Side-chain changes in a minibinder against a Gordonia Xre family regulator

The site considered here, on a putative Xre family transcriptional regulator from Gordonia, poses a problem of mixed chemistry. Arginines project from its helices among small polar residues, while leucine, methionine and proline offer scattered nonpolar surface. A binder has to cover this surface while making up for the water it displaces from charged and polar groups.

Target sequence: MPTPDPLPSDDELVRRMAHRRAFADVVRRAREARGLSQEALAERAEVSRPTIARIEGSTNTVTLDRLWALASALDTSATDLIRRTELLASSESGTG

Starting design, an 85-residue minibinder: MPRPLTREELERVAERLVDVLDARGKLRGYRDSYEVSFNRIGNFSAIALRLGDRYVYVLVGPEILPFLDDEDFYDDLAREVERQL

Here is the predicted structure of the unmutated complex.
Amino acid sequence: MPTPDPLPSDDELVRRMAHRRAFADVVRRAREARGLSQEALAERAEVSRPTIARIEGSTNTVTLDRLWALASALDTSATDLIRRTELLASSESGTG
Amino acid sequence: MPRPLTREELERVAERLVDVLDARGKLRGYRDSYEVSFNRIGNFSAIALRLGDRYVYVLVGPEILPFLDDEDFYDDLAREVERQL
């Protein structure tokens, strides 16, 4: 049997995107609350501006190193970012 | 209003990504035999790269349109692929 479509098109990926959307929203809200542009956040987190854009667009896989850097750049903790993400993802089922 | 990337945009991204991976030595001898495919997932698109028995992918959406010629963008994508290899 040939293998299935190599792209993760099943329901698992779609469900994982809900967490990515929630994280993206948490990051965007925290950035806006501090009056930071995406460019300013990128500078503080020592990542490229395209990386911030993709994180806020839900298309970047965030590594642990980036999670720590984002938390520091947003003057909060990685635990707080994750907690807010889980709360939003669980309560939302669609920020829509 | 954000729209999904067009096929032409996806092809341009994939071509630059492969060139960057090749320059970084990450095609693992499949320079002449890799395969690229694209799939729509809502407003995102997946760019999949097959290197022999290995399969890796990245997601892109309309947020990347300002960065189609941005070297940091392609370096970031290449690193994302490398983490899957």
């Amino acid at each position: 049997m040939p293998t299935p479509d190599p792209l993760p098109s099943d329901d698992e990926l779609v469900r994982r995107m809900a967490h990515r959307r929630a994280f993206a929203d948490v990051v965007r809200r925290a950035r806006e609350a501090r009056g930071l542009s995406q460019e300013a956040l990128a500078e503080r987190a020592e990542v490229s501006r395209p990386t911030i854009a993709r994180i806020e667009g839900s298309t970047n896989t965030v590594t642990l190193d980036r999670l720590w850097a984002l938390a520091s750049a947003l003057d909060t903790s990685a635990t707080d970012l994750i907690r807010r993400t889980e709360l939003l993802a669980s309560s939302e089922s669609g920020t829509g | 209003m954000p729209r999904p990337l067009t096929r032409e945009e996806l092809e341009r991204v994939a071509e630059r990504l492969v060139d960057v991976l090749d320059a970084r030595g990450k095609l693992r001898g499949y320079r002449d035999s890799y395969e690229v495919s694209f799939n729509r997932i809502g407003n995102f698109s997946a760019i999949a790269l097959r290197l022999g028995d290995r399969y890796v992918y990245v997601l892109v959406g309309p947020e990347i349109l300002p960065f189609l010629d941005d070297e940091d963008f392609y370096d970031d994508l290449a690193r994302e692929v490398e983490r899957q290899l």

All structures and binding outcomes described here are computed, not measured. The starting binder lays its strands against target Leu7, Pro8, Met17 and Thr59, while a loop and its second helix meet the target between Ser48 and Arg66. Each variant is made from the best design so far and compared with it, and changes carry forward only where stated.

F73L shortens a side chain in the binder's second helix, where Phe73 rests against target Pro50 and Arg54. Modeling suggests that the binder gains affinity with this change. Leu73 keeps only the Pro50 contact, but binder Asp72 now also meets target Pro50, and binder Leu77 meets target Arg54. The smaller residue may let its neighbors settle closer. F73L is carried forward.

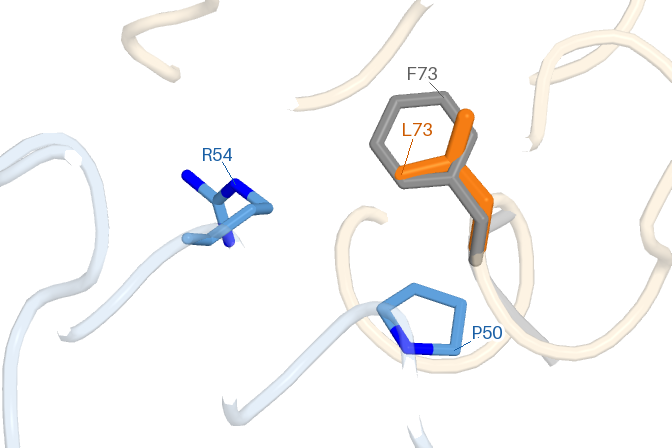
F73L beside target Pro50 and Arg54, with the old side chain in gray, the new one in orange and target residues in blue. The close-ups each come from a single predicted structure, whose polar contacts are dashed; a bond that most other predictions lack is treated as absent in the text.

L77M replaces the leucine in the same helix that now lies against target Arg54. Given this change, the binder will likely bind about as well as before. Met77 only grazes the arginine, so close packing here appears dispensable.

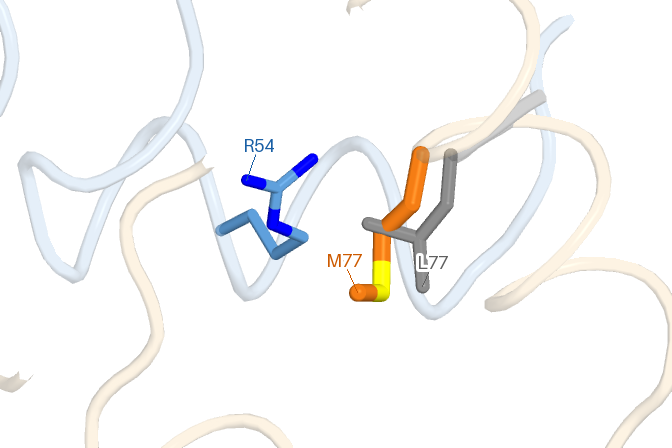
L77M beside target Arg54.

E63M+L77Q alters two binder residues that touch target Arg54. Glu63, in the loop, also lies against target Ala53, Gly57 and Thr59 and hydrogen-bonds to that threonine. Adding the pair should make binding far weaker. No reliable bound arrangement emerges, so the new contacts are unknown and the loss cannot be assigned to either change.

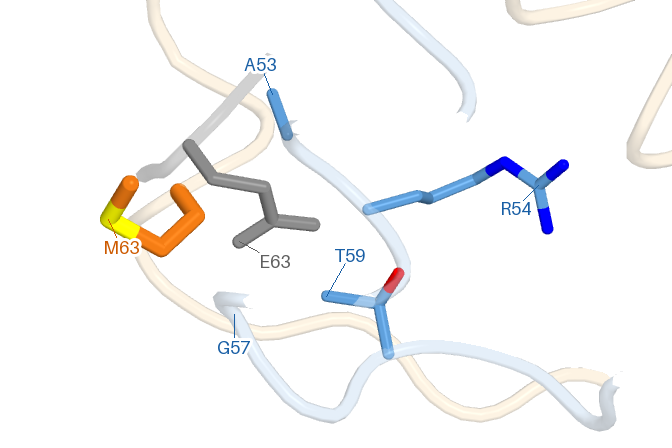
E63M with target Ala53, Arg54, Gly57 and Thr59.

E63H changes only the loop glutamate, the hydrogen-bond partner of target Thr59. For this variant, predicted binding gets much worse. His63 touches only target Gly57, although elsewhere binder Tyr57 gains a hydrogen bond to target Arg16. The ring probably cannot reproduce the reach and bonding geometry of a flexible glutamate.

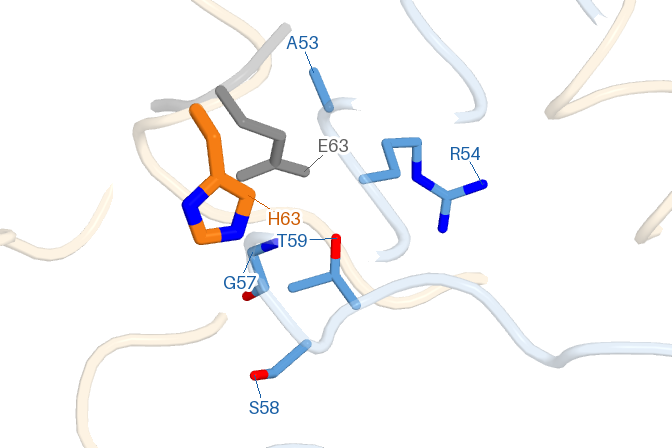
E63H with target Ala53, Arg54, Gly57, Ser58 and Thr59.

D70F puts an aromatic ring in the binder's loop, where Asp70 makes only marginal contact with target Pro50. In this binder, the change is predicted to reduce binding. Phe70 does lie against target Arg49, so the added contact does not explain the result. One possibility is that a negative charge near that arginine is worth more than the packing.

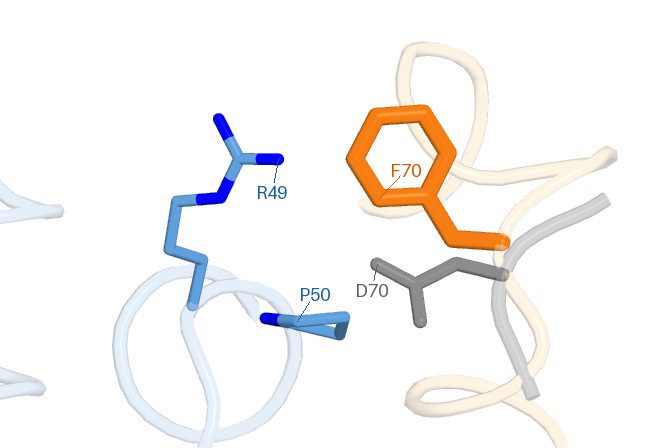
D70F beside target Arg49 and Pro50.

Y55M removes a ring on the binder's third strand that rests on target Pro6. Its expected effect is to leave binding much as it was. Met55 finds no lasting partner, and binder Asn39 loses contact with target Leu7, which suggests that these contacts contribute little.

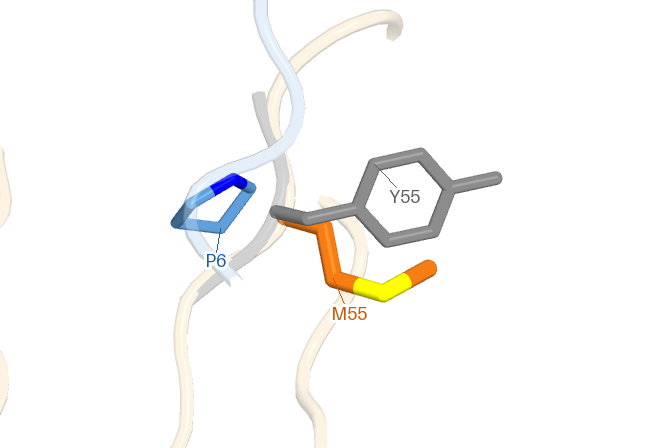
Y55M near target Pro6, with the earlier binder superimposed on the new pose.

Y57M+E80N changes binder Tyr57, which covers target Leu7 and Pro8 from the third strand, and binder Glu80, which forms a salt bridge to target Arg54 from the second helix. Modeling suggests that the binder retains its affinity. Met57 keeps the Leu7 contact, Asn80 only brushes target Asn60 and Thr61, and binder Asn39 and Tyr55 lose their contacts with target Leu7 and Pro6, respectively. The salt bridge seems dispensable in this setting, though one change could be offsetting the other.

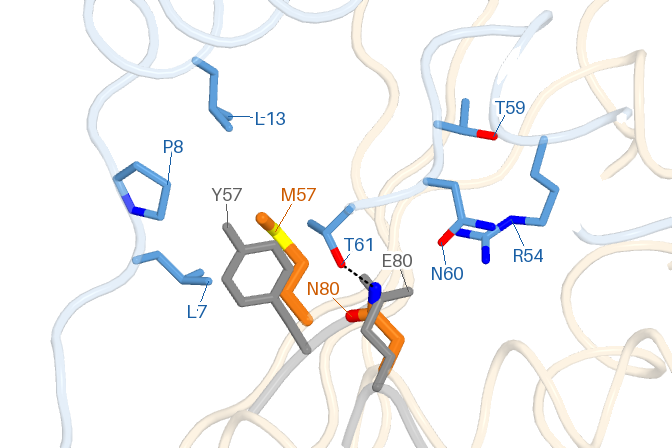
Y57M+E80N with target Leu7, Pro8, Arg54, Asn60 and Thr61.

L73V further trims the binder side chain that sits on target Pro50. With valine here, the binder will likely bind no differently. Val73 still reaches the proline, so either aliphatic residue appears sufficient.

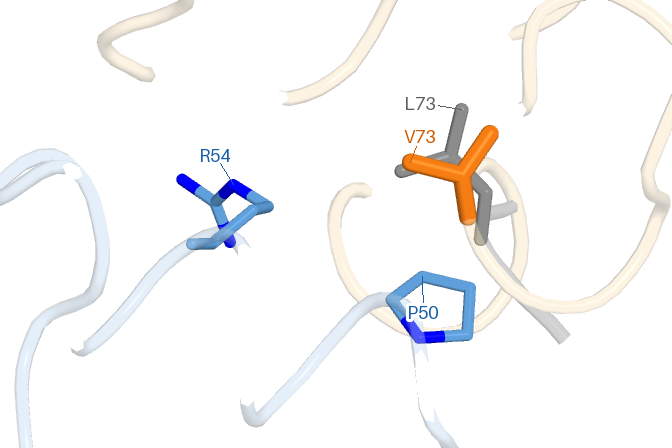
L73V beside target Pro50 and Arg54.

E63W+D76T replaces the glutamate bonded to target Thr59 along with Asp76 of the binder's second helix. That aspartate hydrogen-bonds to target Thr51 and Asn60 and forms salt bridges with target Arg54 and Arg66. Together the changes should weaken binding greatly. The variant cannot be placed on the target with confidence. Removing two carboxylates from an arginine-rich site is a plausible cause, but their shares cannot be separated.

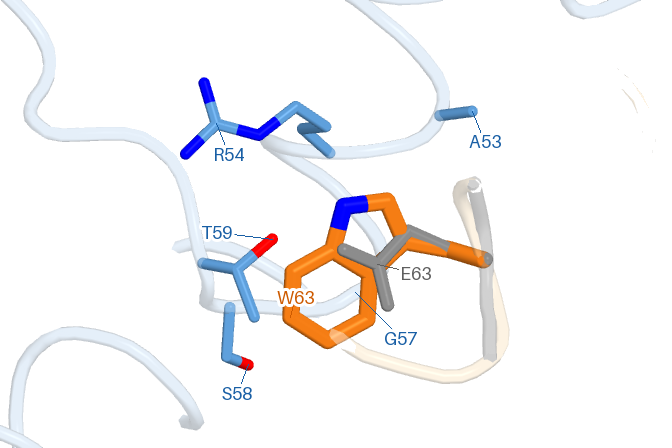
E63W with target Ala53, Arg54, Gly57 and Thr59, the variant superimposed on the earlier design's pose.

Y55W enlarges the binder ring that touches target Pro6. Here, predicted binding stays about where it was. Trp55 spans target Pro4 and Pro6, and binder Tyr57 gains a hydrogen bond to target Arg16. As with methionine at this position, the amount of contact with the target's N-terminal segment seems to matter little.

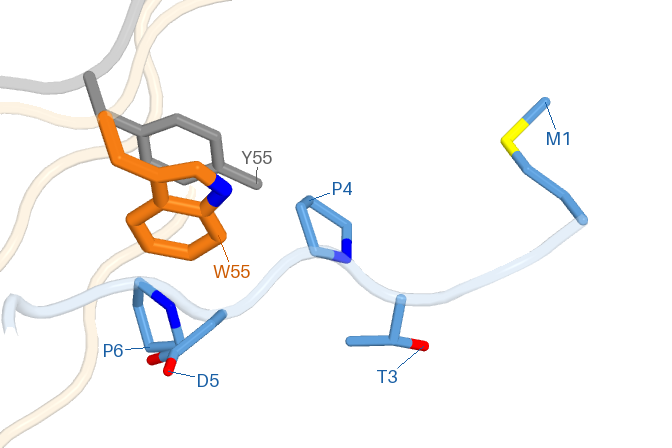
Y55W with target Pro4, Asp5 and Pro6.

N39R+A46E introduces charges on the binder's first and second strands, where Asn39 and Ala46 both touch target Leu7. In this binder, the pair boosts predicted binding. Arg39 forms a salt bridge with target Asp10 and a hydrogen bond to the backbone of target Pro8, whereas Glu46 only skims target Leu7, Pro8 and Leu13. Binder Ala48 and Tyr55 take up contact with Leu7, and binder Tyr57 bonds to target Arg16, while binder Asp76 loses its bridge to target Arg66. The new arginine's polar contacts are an appealing explanation, but neither change is tested alone. Both are carried forward with F73L.

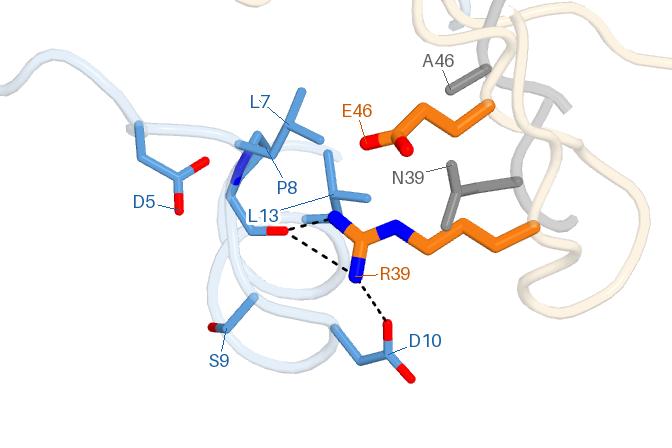
N39R+A46E with target Leu7, Pro8, Asp10 and Leu13.

L59T+E63N shortens two binder residues that touch target Thr59: the loop glutamate and third-strand Leu59, whose backbone also hydrogen-bonds to target Arg54. Modeling suggests a large loss of affinity. The backbone bond survives, and Asn63 touches target Gly57 and bonds to the backbone of target Ala53, but neither new residue holds target Thr59. Several strand contacts with target Leu7 and Pro8 also disappear, although binder Arg39 reaches Leu7 and binder Asp76 regains target Arg66. The result fits a need for Glu63, though L59T may contribute.

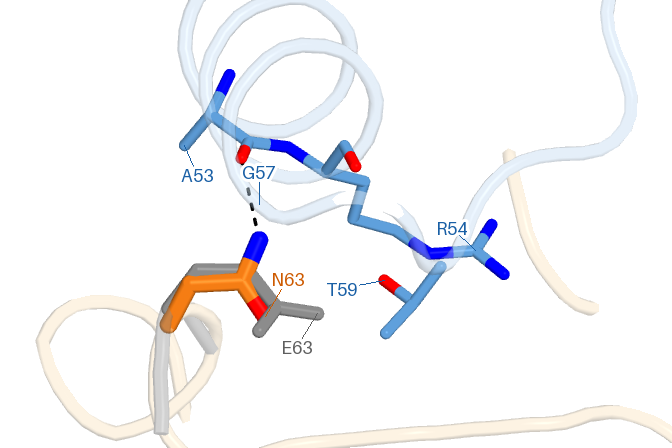
E63N with target Ala53, Arg54, Gly57 and Thr59.

I64V removes one carbon from a binder loop residue lying against target Arg54. Given this change, the binder will likely bind about equally well. Val64 keeps the contact, so the extra carbon appears unnecessary.

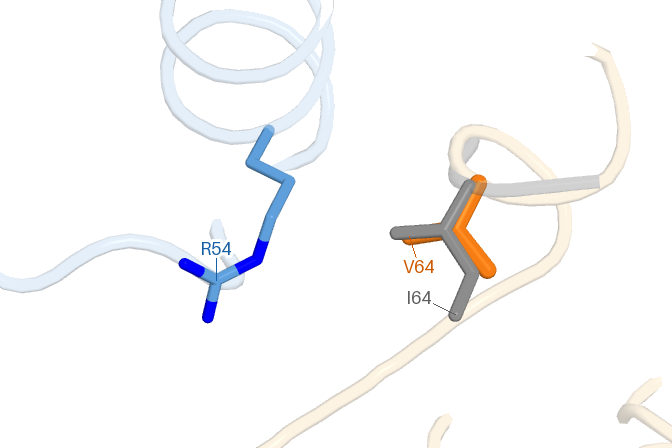
I64V beside target Arg54.

F67M+D70R alters the binder's loop at Phe67, which covers target Arg49, Pro50 and Ala53, and at Asp70, which just reaches the same proline. Adding these changes should make binding much weaker. Met67 retains only Pro50, and Arg70 puts a positive charge close to target Arg49. Binder Asp72 also loses its contact with target Ser48, and binder Asp76 its bond to target Asn60. Reduced packing and charge repulsion may both be involved.

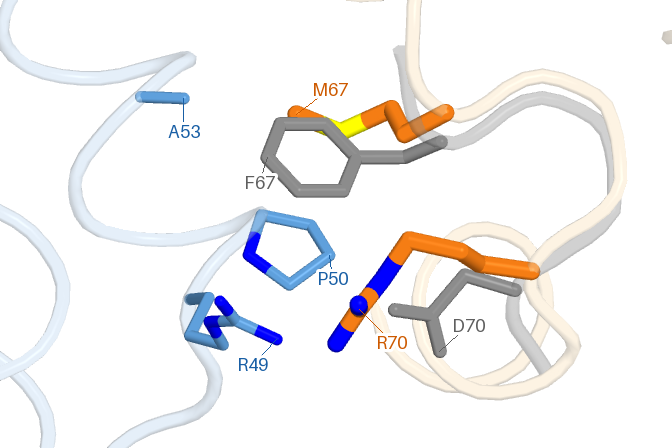
F67M+D70R with target Arg49, Pro50 and Ala53.

Y57E replaces the binder tyrosine that lies on target Leu7 and Pro8 and hydrogen-bonds to target Arg16. In this case, computed binding stays roughly level. Glu57 makes no persistent target contact. Target Arg66 regains its salt bridge with binder Asp76 but also has the like charge of binder Arg83 nearby. Despite its contacts, the tyrosine appears replaceable.

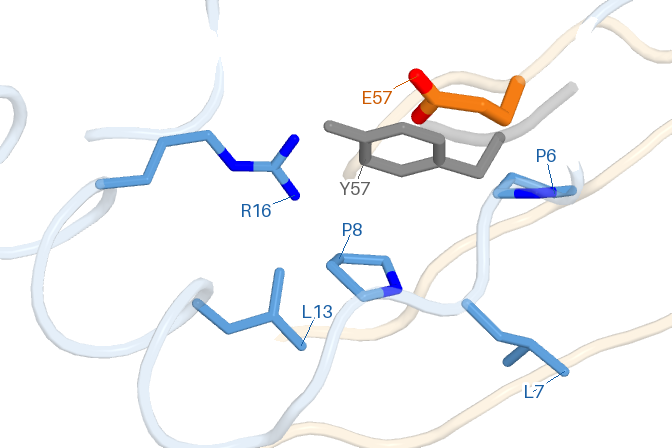
Y57E with target Leu7, Pro8, Leu13 and Arg16.

L73F returns phenylalanine to the binder position where leucine touches target Pro50. In this background, the change reduces predicted binding. The ring again reaches target Arg54, but binder Asp76 loses its salt bridge to that arginine and its packing against target Thr51, while gaining a hydrogen bond to target Ser48. Binder Asp72 comes away from Pro50. Together with the leucine and valine results, this suggests that a bulky ring disturbs its neighbors' interactions.

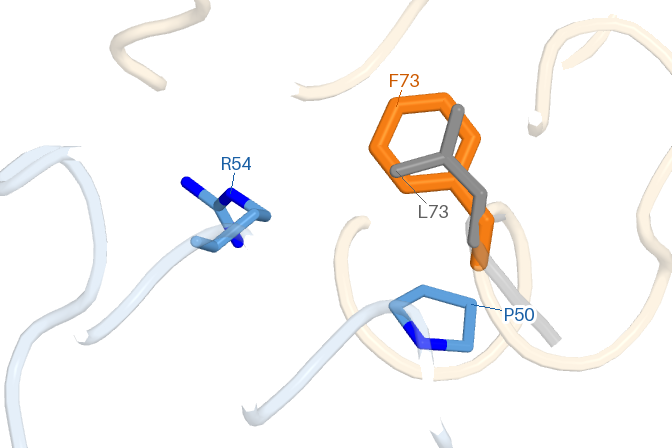
L73F beside target Pro50 and Arg54.

E63R reverses the charge of the binder residue that sits against target Ala53, Arg54 and Gly57 and bonds to target Thr59. Its expected effect is to reduce binding sharply. The modeling yields no dependable complex. Repulsion from Arg54 is plausible, but the losses with uncharged replacements suggest that the particular fit of glutamate matters too.

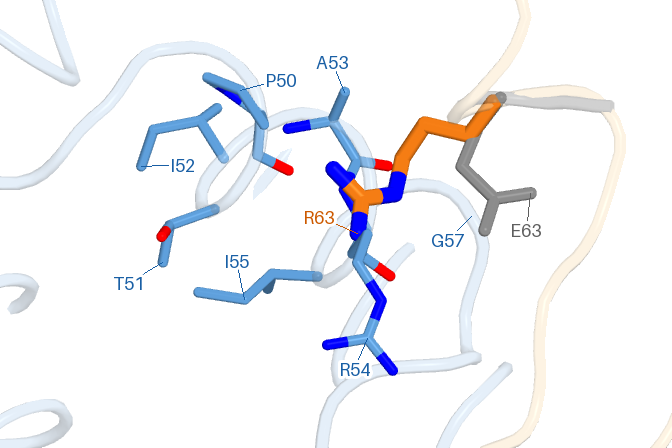
E63R with target Ala53, Arg54 and Gly57, the variant superimposed on the earlier design's pose.

R79E reverses a charge in the binder's second helix, where Arg79 has no lasting target contact. Modeling suggests that the binder gains affinity. Glu79 forms a salt bridge with target Arg66, and binder Asp76 recovers its own bridge to that residue, although binder Arg83 now lies close to it as well. An acid probably complements this positive patch better than a base does. R79E is carried forward.

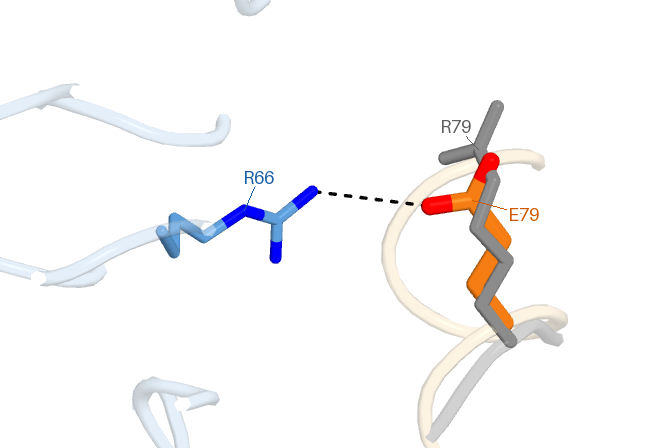
R79E beside target Arg66.

E80I places a nonpolar residue where binder Glu80 forms a salt bridge with target Arg54 and both touches and hydrogen-bonds to target Thr61. With this change, the binder will likely bind far worse. Ile80 scarcely reaches target Arg54 and Asn60. Binder Asp76 loses its bonds to both and its packing against target Thr51, gaining only a hydrogen bond to target Ser48. Because asparagine is tolerated here, albeit alongside Y57M in an earlier background, the position may need polarity more than charge itself.

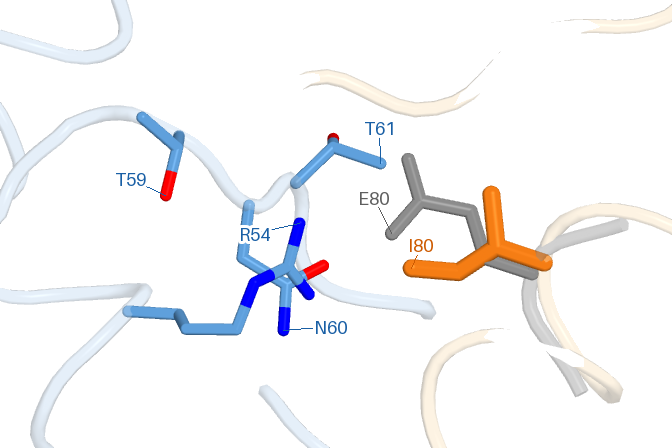
E80I with target Arg54, Thr59, Asn60 and Thr61.

The best design overall carries N39R+A46E+F73L+R79E. It is predicted to bind far better than the starting design, and its interface is modeled with confidence.

Final sequence: MPRPLTREELERVAERLVDVLDARGKLRGYRDSYEVSFRRIGNFSEIALRLGDRYVYVLVGPEILPFLDDEDLYDDLAEEVERQL

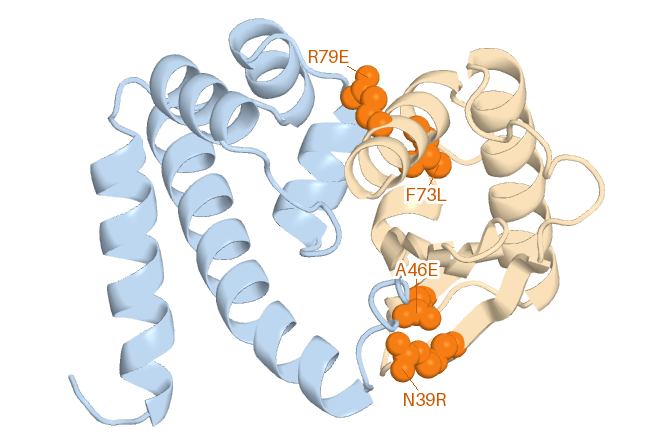
The whole final complex, with the target in pale blue, the binder in pale orange and side chains that differ from the start as orange spheres.

The predictions favor a binder that meets this target's arginines with acidic and polar side chains. The clearest preference is for binder Glu63, next to target Arg54 and Thr59, since every variant that replaces it fares far worse. In the second helix, binder Asp76, Glu79 and Glu80 form a network with target Arg54, Arg66 and nearby polar residues, although Asp76 is never changed alone and position 80 may accept a neutral polar residue. Over target Pro50, the predictions favor leucine or valine at binder position 73, and they support keeping Phe67 and Asp70 in the loop. On the strands they favor Arg39 and Glu46 as a pair, with the arginine reaching target Asp10.

Binder positions 55 and 57 tolerate varied side chains, and positions 64 and 77 accept conservative nonpolar replacements. The choices to avoid, on these predictions, are any of the tested replacements for Glu63, phenylalanine at 70 or 73, isoleucine at 80, and probably positive charge facing target Arg49 or Arg66.